# Nanobody changes against a DUF2188 protein from Streptomycetaceae

A helix-borne phenylalanine is the landmark of the site studied here, with a tryptophan and several aspartates nearby. The target is a DUF2188 domain-containing protein from Streptomycetaceae, possibly represented by a single domain, and the binder is a nanobody. All structures are computed, and every verdict on binding is a prediction rather than a measurement.

Target sequence: MTQFETVAPTEAHPTRDEYVVERDLGDGRWVVDSISPAPIPEQAATDAASFIGAWPDHDAAYRIVRRTITSTVIAVHPNPKENQA

Starting nanobody: QVQLVESGGGLVQAGGSLRLSCAVSGRIDDDRLDGWFRQAPGKEREFVAGILSSTGKAYVADSAKGRFTISRDNAKNSVYLQMDSLKPEDTALYYCAAIEIDEGKGKPYRAQFDYWGQGTQVTVSS

Computed backbone of the complex, before any changes:
């Protein structure tokens, strides 16, 4: 039985940024818009902020939040069936 | 595979008028907002105006209110931006864009415009 083996940390994927647009509910709590919580690229976040400013329901405060994501390999489990075909 | 193609840009003197057109083709959900963004040199892209496909309700940024009018021709699947009383600060590259709307909530499904044209230049001389 092959188990996952711990390895020295290495970058699995390039570090990247994502953005979300958050709305203040009026009580100081900031929430990601419940209809579209998925992260978006920076330009799209800027476009959304500009569009929301023209929307009739812009009586809330908005902010753009950047998330920086790093990815590290910490263990591997090799394919036990390599070269079987 | 939605395509947005802008036309109607050009050079105009301050106080003049232009009408931008955006032809929308491909399979498109009727629950969307079609609109216009602009980007002046050295500035961030900004929303100008948009119109809901389903109801025809228009949304216009404060900088454009009273001067710009957005409209839609359903037979031609086209969106128009009538720009009157143009000022030098309206000089920009104008993009047609579209975003899908959740009709039940009156809000976008995503905080991202998914469809963009290539842009048409508007230059307003003083």
């Amino acid at each position: 039985m092959t188990q996952f083996e711990t390895v020295a940390p290495t970058e699995a994927h390039p570090t990247r940024d994502e953005y979300v647009v958050e709305r203040d509910l009026g009580d100081g709590r900031w929430v990601v818009d419940s209809i579209s919580p998925a992260p978006i690229p920076e330009q799209a976040a800027t476009d959304a902020a500009s569009f929301i400013g023209a929307w009739p329901d812009h009586d809330a405060a908005y902010r753009i939040v950047r998330r920086t994501i790093t990815s590290t390999v910490i263990a591997v489990h090799p394919n036990p069936k390599e070269n079987q075909a | 595979q939605v395509q947005l193609v802008e036309s109607g840009g050009g050079l105009v003197q301050a106080g003049g008028s232009l009408r931008l057109s955006c032809a929308v083709s491909g399979r498109i959900d009727d629950d969307r907002l079609d609109g216009w963004f602009r980007q002046a040199p050295g500035k961030e892209r900004e929303f100008v105006a948009g119109i809901l496909s389903s109801t025809g309700k228009a949304y216009v940024a404060d900088s454009a209110k009273g001067r710009f009018t957005i409209s839609r021709d359903n037979a031609k699947n086209s969106v128009y931006l009538q720009m009157d009383s143009l000022k030098p600060e309206d000089t920009a590259l104008y993009y047609c864009a579209a975003i899908e709307i959740d009709e039940g909530k009156g809000k976008p499904y995503r905080a991202q415009f998914d469809y963009w044209g290539q842009g048409t230049q508007v230059t307003v001389s003083s």

Numbering runs sequentially along each chain, with no antibody scheme. At the start, the binder's L33, F47 and F113 surround that phenylalanine, F51, while its Y59 and I101 meet the target's W55. Framework residue R45 forms a salt bridge with the target's D47.

## 1. Position 33

The first mutant changes L to F at position 33, in CDR1, and its predicted binding ranks about level with the starting design. Both side chains rest against the target's F51. The pose shifts, exchanging some CDR3 contacts for others, but the aromatic ring brings no net benefit and leucine stays.

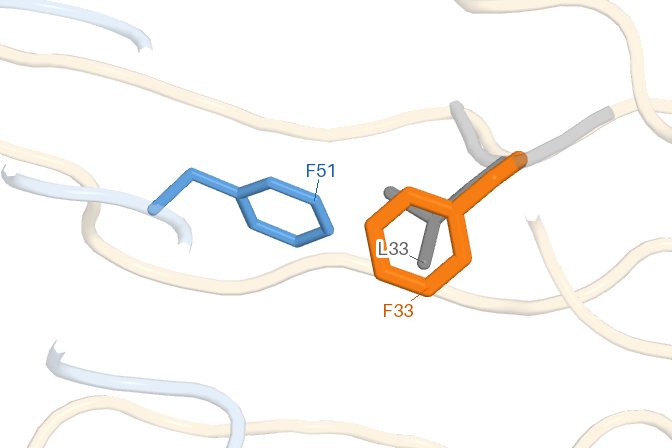
L to F at position 33 beside the target's F51, with the old side chain gray (laid onto the new pose), the new one orange and the target blue. Only one of the repeated predictions is pictured each time, with dashes for its possible hydrogen bonds; some don't hold up in repeat predictions, and the text doesn't count them.

## 2. Position 59

With Y to H at position 59, in CDR2, the binder is predicted to hold the target more firmly. Histidine keeps tyrosine's contacts with the target's W55 and P56 and adds a hydrogen bond to the backbone of A54. The pose shifts, bringing the binder's F47 and L52 onto W55, so the smaller ring may allow a closer fit around the tryptophan. This becomes the best design so far.

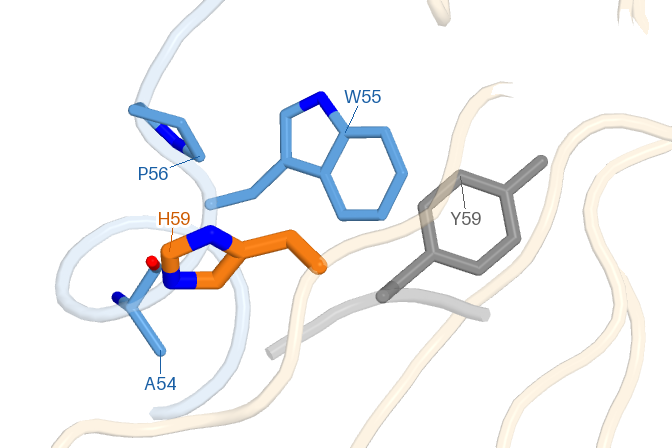
Y to H at position 59, with the target's A54, W55 and P56.

## 3. Positions 109 and 110

Two CDR3 changes, Y to F at position 109 and R to L at position 110, give a predicted affinity far below that of the best design so far. Y109 makes backbone hydrogen bonds to the target's R23 and Y62, and R110 lies against its D33 and S34. The mutant has no reliable pose, so neither change can be singled out. Both are dropped.

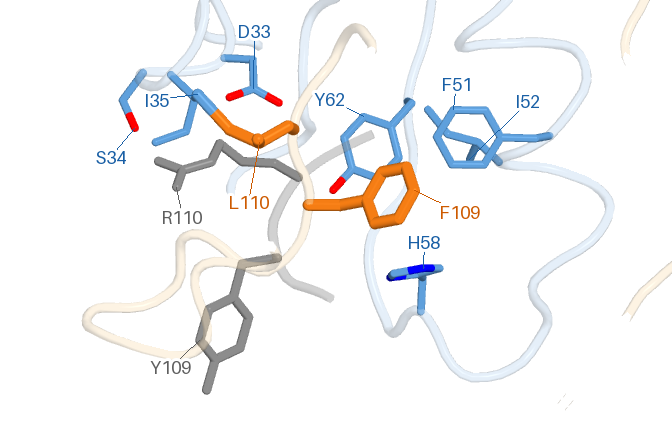
Y to F at position 109 and R to L at position 110, near the target's D33, S34, I35 and Y62.

## 4. Positions 107 and 115

After K to R at position 107 and Y to R at position 115, both in CDR3, modelled engagement of the target wanes sharply. K107 forms salt bridges with the target's D57 and D59, whereas Y115 only grazes its I35. Arginine preserves the charge at 107, yet no dependable pose emerges. The cause is unresolved and the pair is discarded.

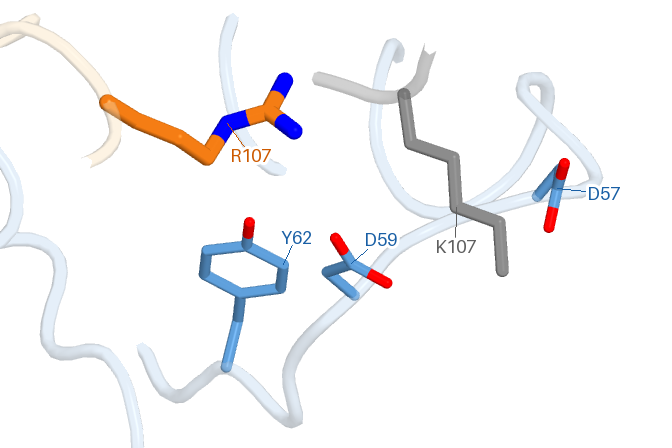
K to R at position 107, laid onto the earlier pose, with the target's D57, D59 and Y62.

## 5. Position 111

Changing A to I at position 111, in CDR3, ranks far below the best design so far for predicted binding. The alanine touches the target's F51, I52 and Y62, and makes a backbone hydrogen bond to its D33. Such hydrophobic neighbors might seem to suit isoleucine, but the mutant cannot be placed with confidence. The loop, in its present sequence, may not accommodate the branched side chain. Alanine stays.

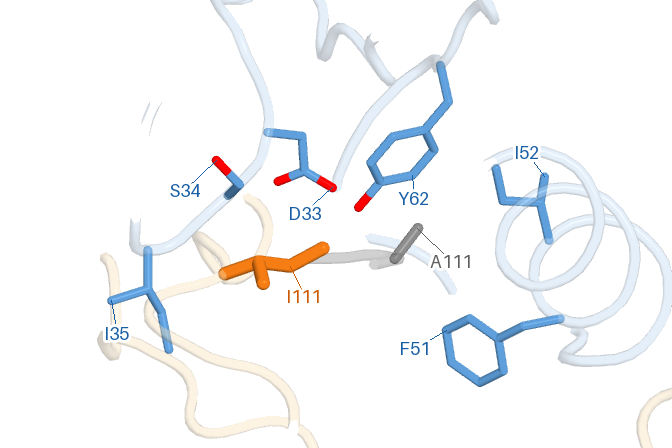
A to I at position 111, laid onto the earlier pose, with the target's D33, F51, I52 and Y62.

## 6. Positions 59 and 110

With H to Y at position 59 and R to N at position 110, the binder's predicted hold is much weaker, and its pose is uncertain. The first change undoes the gain of mutant 2, while the second shortens and neutralizes the side chain beside the target's D33 and S34. Both pairs that remove R110 fare badly, though neither isolates it. This one is also rejected.

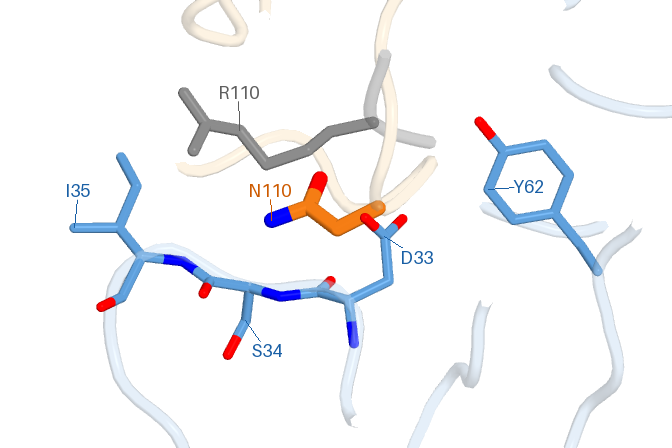
R to N at position 110, laid onto the earlier pose, with the target's D33, S34, I35 and Y62.

## 7. Position 108

The computed affinity conferred by P to T at position 108, in CDR3, falls well short of the best design so far. Proline lies against the target's F51 and W55, and the threonine mutant finds no convincing pose. A polar hydroxyl may sit poorly beside these rings, or this version of the loop may depend on proline's rigidity. Proline remains.

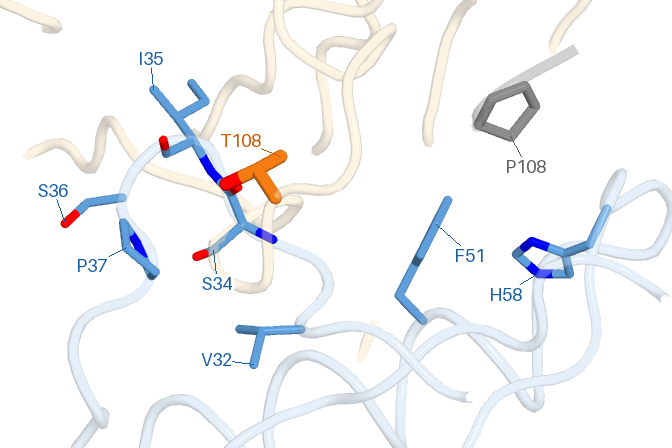
P to T at position 108, laid onto the earlier pose, with target residues including I35, F51 and H58.

## 8. Positions 111 and 112

With A to F at position 111 and Q to L at position 112, predicted engagement strengthens. F111 loses alanine's backbone hydrogen bond to the target's D33, but keeps F51, I52 and Y62 and reaches V21 and H58. L112 meets the target's I40 as glutamine does, now with a wholly nonpolar side chain. Greater hydrophobic burial is a plausible explanation, although the credit cannot be divided here. This is now the best design so far.

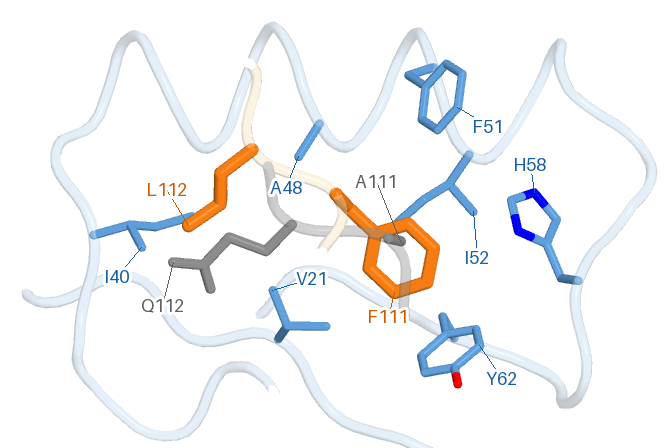
A to F at position 111 and Q to L at position 112, with the target's V21, I40, F51, I52, H58 and Y62.

## 9. Position 107

On its own, K to R at position 107 ranks about equal to the best design so far in predicted binding. Lysine pairs with the target's D57 and touches D59; arginine instead forms salt bridges with its D33 and D59 and a hydrogen bond to Y62. Either cation apparently serves among these aspartates, which casts some suspicion on the change at 115 in mutant 4. Lysine is kept.

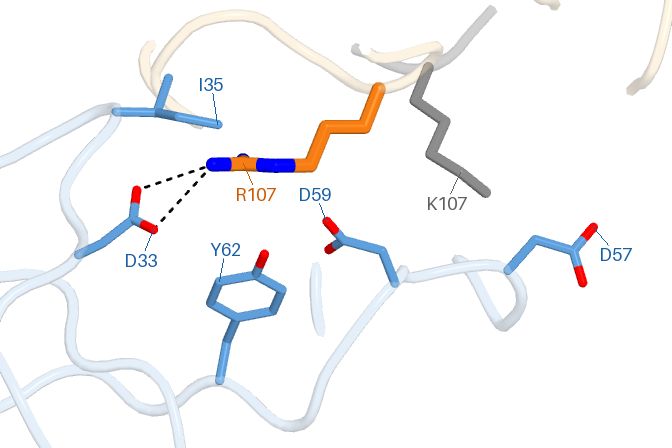
K to R at position 107, with the target's D33, D57, D59 and Y62.

## 10. Position 108

With P to L at position 108, the binder is expected to hold about as firmly. Proline's contact with the target's F51 disappears, and leucine finds no lasting partner. That contact thus seems dispensable in this design. The contrast with threonine could reflect either the side chain or the intervening changes at 111 and 112. Proline stays.

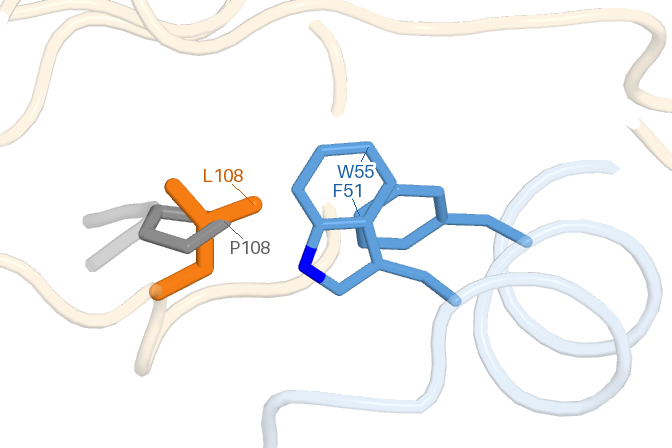
P to L at position 108, with the target's F51 and W55.

## 11. Positions 33 and 113

Combining L to F at position 33 with F to Y at position 113, in CDR3, leaves predicted affinity far behind the best design so far, with no trustworthy pose. Both original residues touch the target's F51, and L33 also meets W55. Since F33 is tolerated in mutant 1, the new hydroxyl at 113 is suspect, but the backgrounds differ and the two enlargements could crowd each other. Neither is kept.

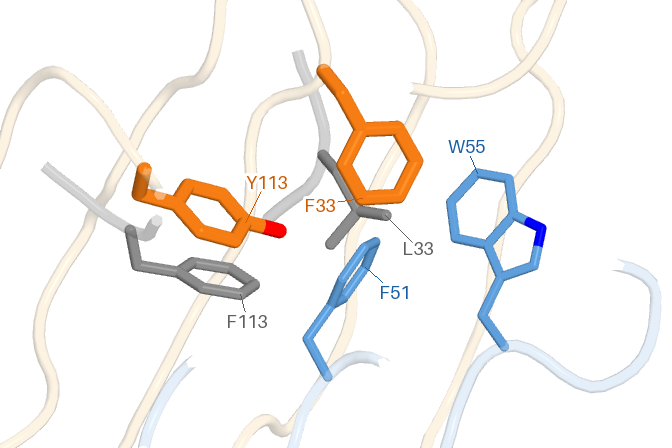
L to F at position 33 and F to Y at position 113, with the target's F51 and W55.

## 12. Positions 107 and 112

Following K to R at position 107 and L to Y at position 112, computed engagement drops steeply. Tyrosine gives up leucine's contact with the target's I40 and merely brushes I35, while the binder's F111 loses V21. R107 leaves the aspartates for the target's like-charged R23. Because R107 alone is harmless in this same background, the bulky tyrosine probably displaces the loop. The mutant is set aside.

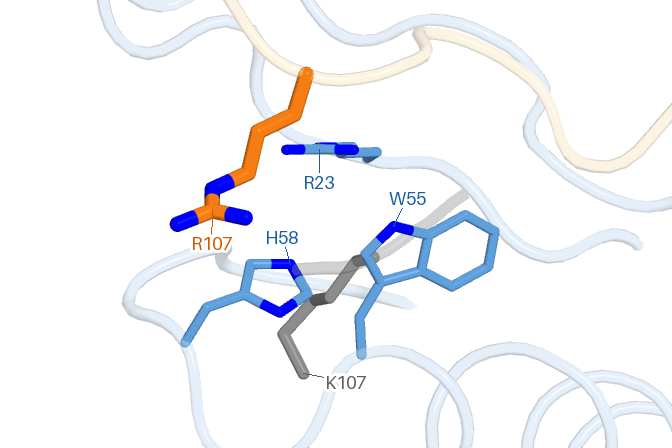
K to R at position 107, with the old binder laid onto the new pose, near the target's R23, W55 and H58.

## 13. Position 109

Changing Y to V at position 109 ranks roughly alongside the best design so far for predicted binding. Valine rests on the target's I35, which tyrosine scarcely reaches, while the binder's K107 loses contact with the target's D59. The aromatic ring appears to contribute little here, but with nothing gained, tyrosine remains.

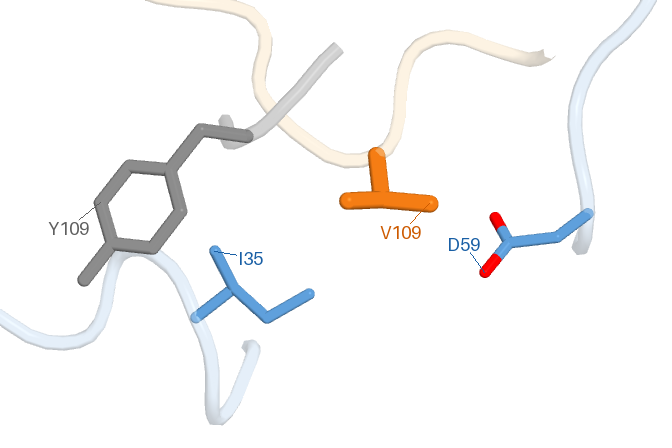
Y to V at position 109, with the old binder laid onto the new pose, near the target's I35 and D59.

## 14. Position 59

With H to Y at position 59 alone, the modelled hold is weaker. Tyrosine still contacts the target's W55 and P56 and even adds a hydrogen bond to D57, but the binder's L52 leaves W55 and two CDR3 contacts vanish. Histidine shows no bond to the target's A54 in this background, so its advantage may lie in letting its neighbors settle. It is retained.

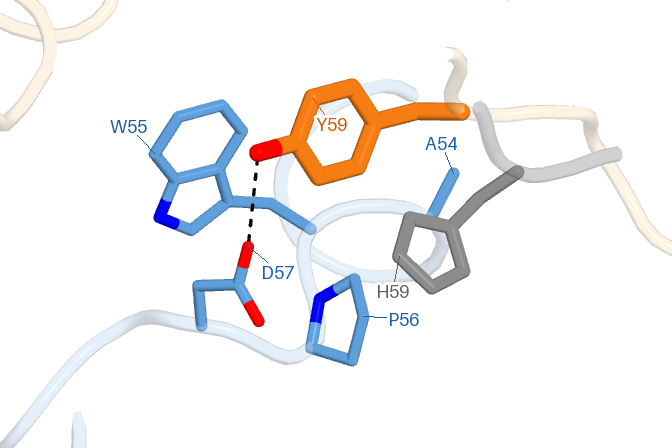
H to Y at position 59, with the target's A54, W55, P56 and D57.

## 15. Position 107

The predicted affinity after K to A at position 107 trails the best design so far by a wide margin. Alanine hardly reaches the target's D57, and both the salt bridge there and the contact with D59 are gone. Together with the tolerance of arginine, this suggests that the acidic loop needs a long, positive partner. Lysine stays.

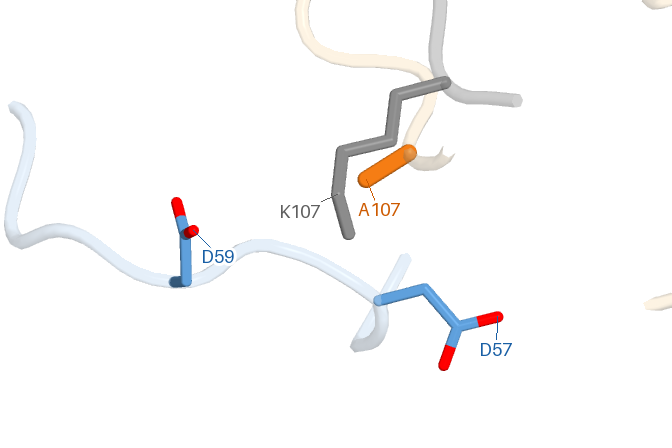
K to A at position 107, with the target's D57 and D59.

## 16. Position 111

With F to I at position 111, predicted engagement intensifies. Isoleucine keeps the target's V21, F51, I52 and Y62, trading H58 for A48. The binder's P108 gains a backbone hydrogen bond with the target's D59, which Y109 now also touches, suggesting that the loop seats more closely. This design differs from the poorly ranked mutant 5 only in having L rather than Q at 112, so isoleucine's value evidently depends on its neighbor. It becomes the best design so far.

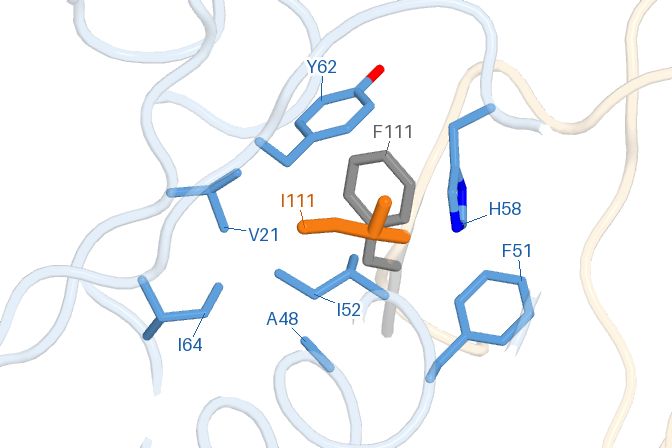
F to I at position 111, with the target's V21, A48, F51, I52, H58 and Y62.

## 17. Positions 31 and 107

Pairing D to N at position 31, in CDR1, with K to R at position 107 ranks about even with the best design so far in predicted binding. Position 31 has no persistent target contact in either form. Arginine reproduces lysine's salt bridge with the target's D57 and its contact with D59. Neither change is adopted.

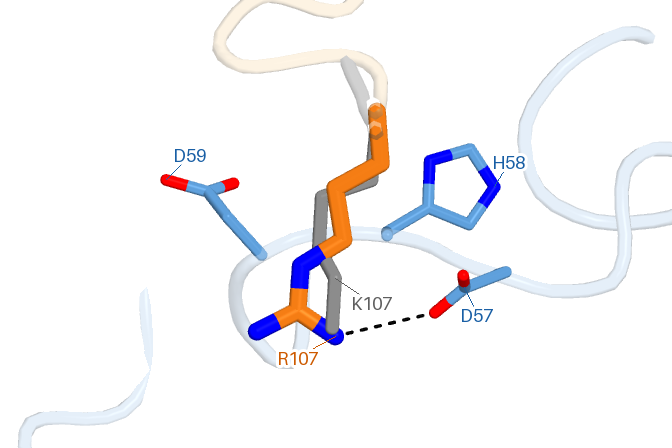
K to R at position 107, with the target's D57, H58 and D59.

## 18. Positions 33 and 112

With L to R at position 33 and L to Y at position 112, the binder is predicted to hold far less firmly. R33 still meets the target's F51 and W55, but brings a charge to a nonpolar surface. Y112 keeps I40 and exchanges V21 for A44, while the binder's K107 loses both aspartates. As in mutant 12, tyrosine accompanies a disturbed loop, although R33 may share the blame. Both changes are dropped.

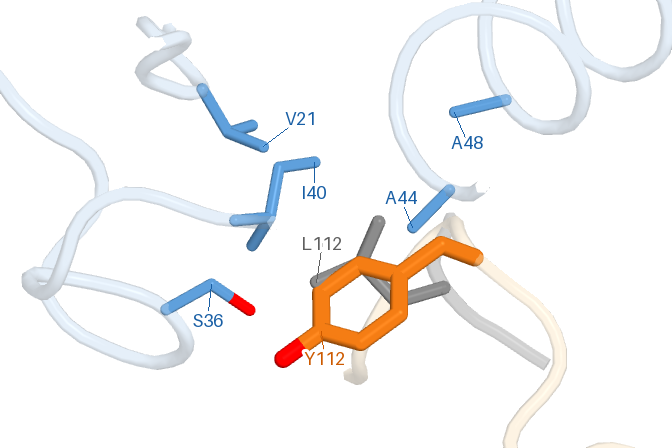
L to Y at position 112, with the target's V21, S36, I40, A44 and A48.

## The resulting design and its target

The best design overall is mutant 16, carrying Y to H at position 59, A to I at position 111 and Q to L at position 112. Its predicted binding is far better than that of the start, and its modelled interface is moderately confident.

Final nanobody: QVQLVESGGGLVQAGGSLRLSCAVSGRIDDDRLDGWFRQAPGKEREFVAGILSSTGKAHVADSAKGRFTISRDNAKNSVYLQMDSLKPEDTALYYCAAIEIDEGKGKPYRILFDYWGQGTQVTVSS

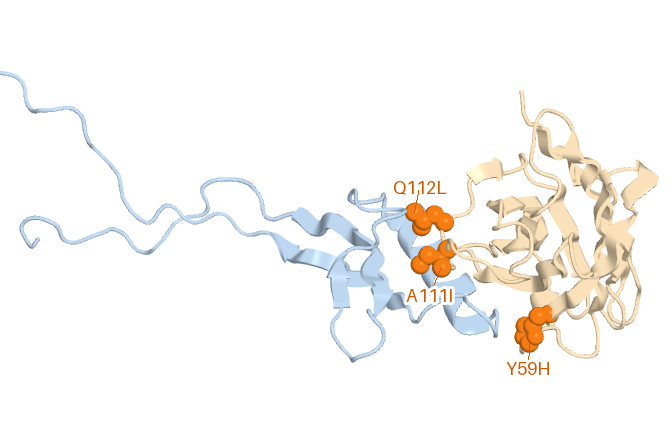
The final complex, with the target pale blue, the binder pale orange and the side chains that differ from the start as orange spheres.

The predictions favor hydrophobic coverage of the target's F51 and its surroundings. Isoleucine at binder position 111 fits among the target's V21, A48, F51, I52 and Y62, provided leucine at 112 lies alongside, against V21 and I40. The binder's L33 and F113 add to the cover over F51, and histidine suits position 59, beside the target's W55 and P56, better than tyrosine. Position 107 needs a long cation, lysine or arginine, for the target's D57 and D59. Framework residues F37, R45, F47 and W116 also meet the target's helix, but their importance is untested.

The same predictions argue against alanine at 107, tyrosine at 112, and isoleucine at 111 next to glutamine. Threonine at 108 fares badly in the one background tried. Replacing R110, F113 or Y115, or putting a charge at 33, also calls for caution, although that evidence comes only from paired changes.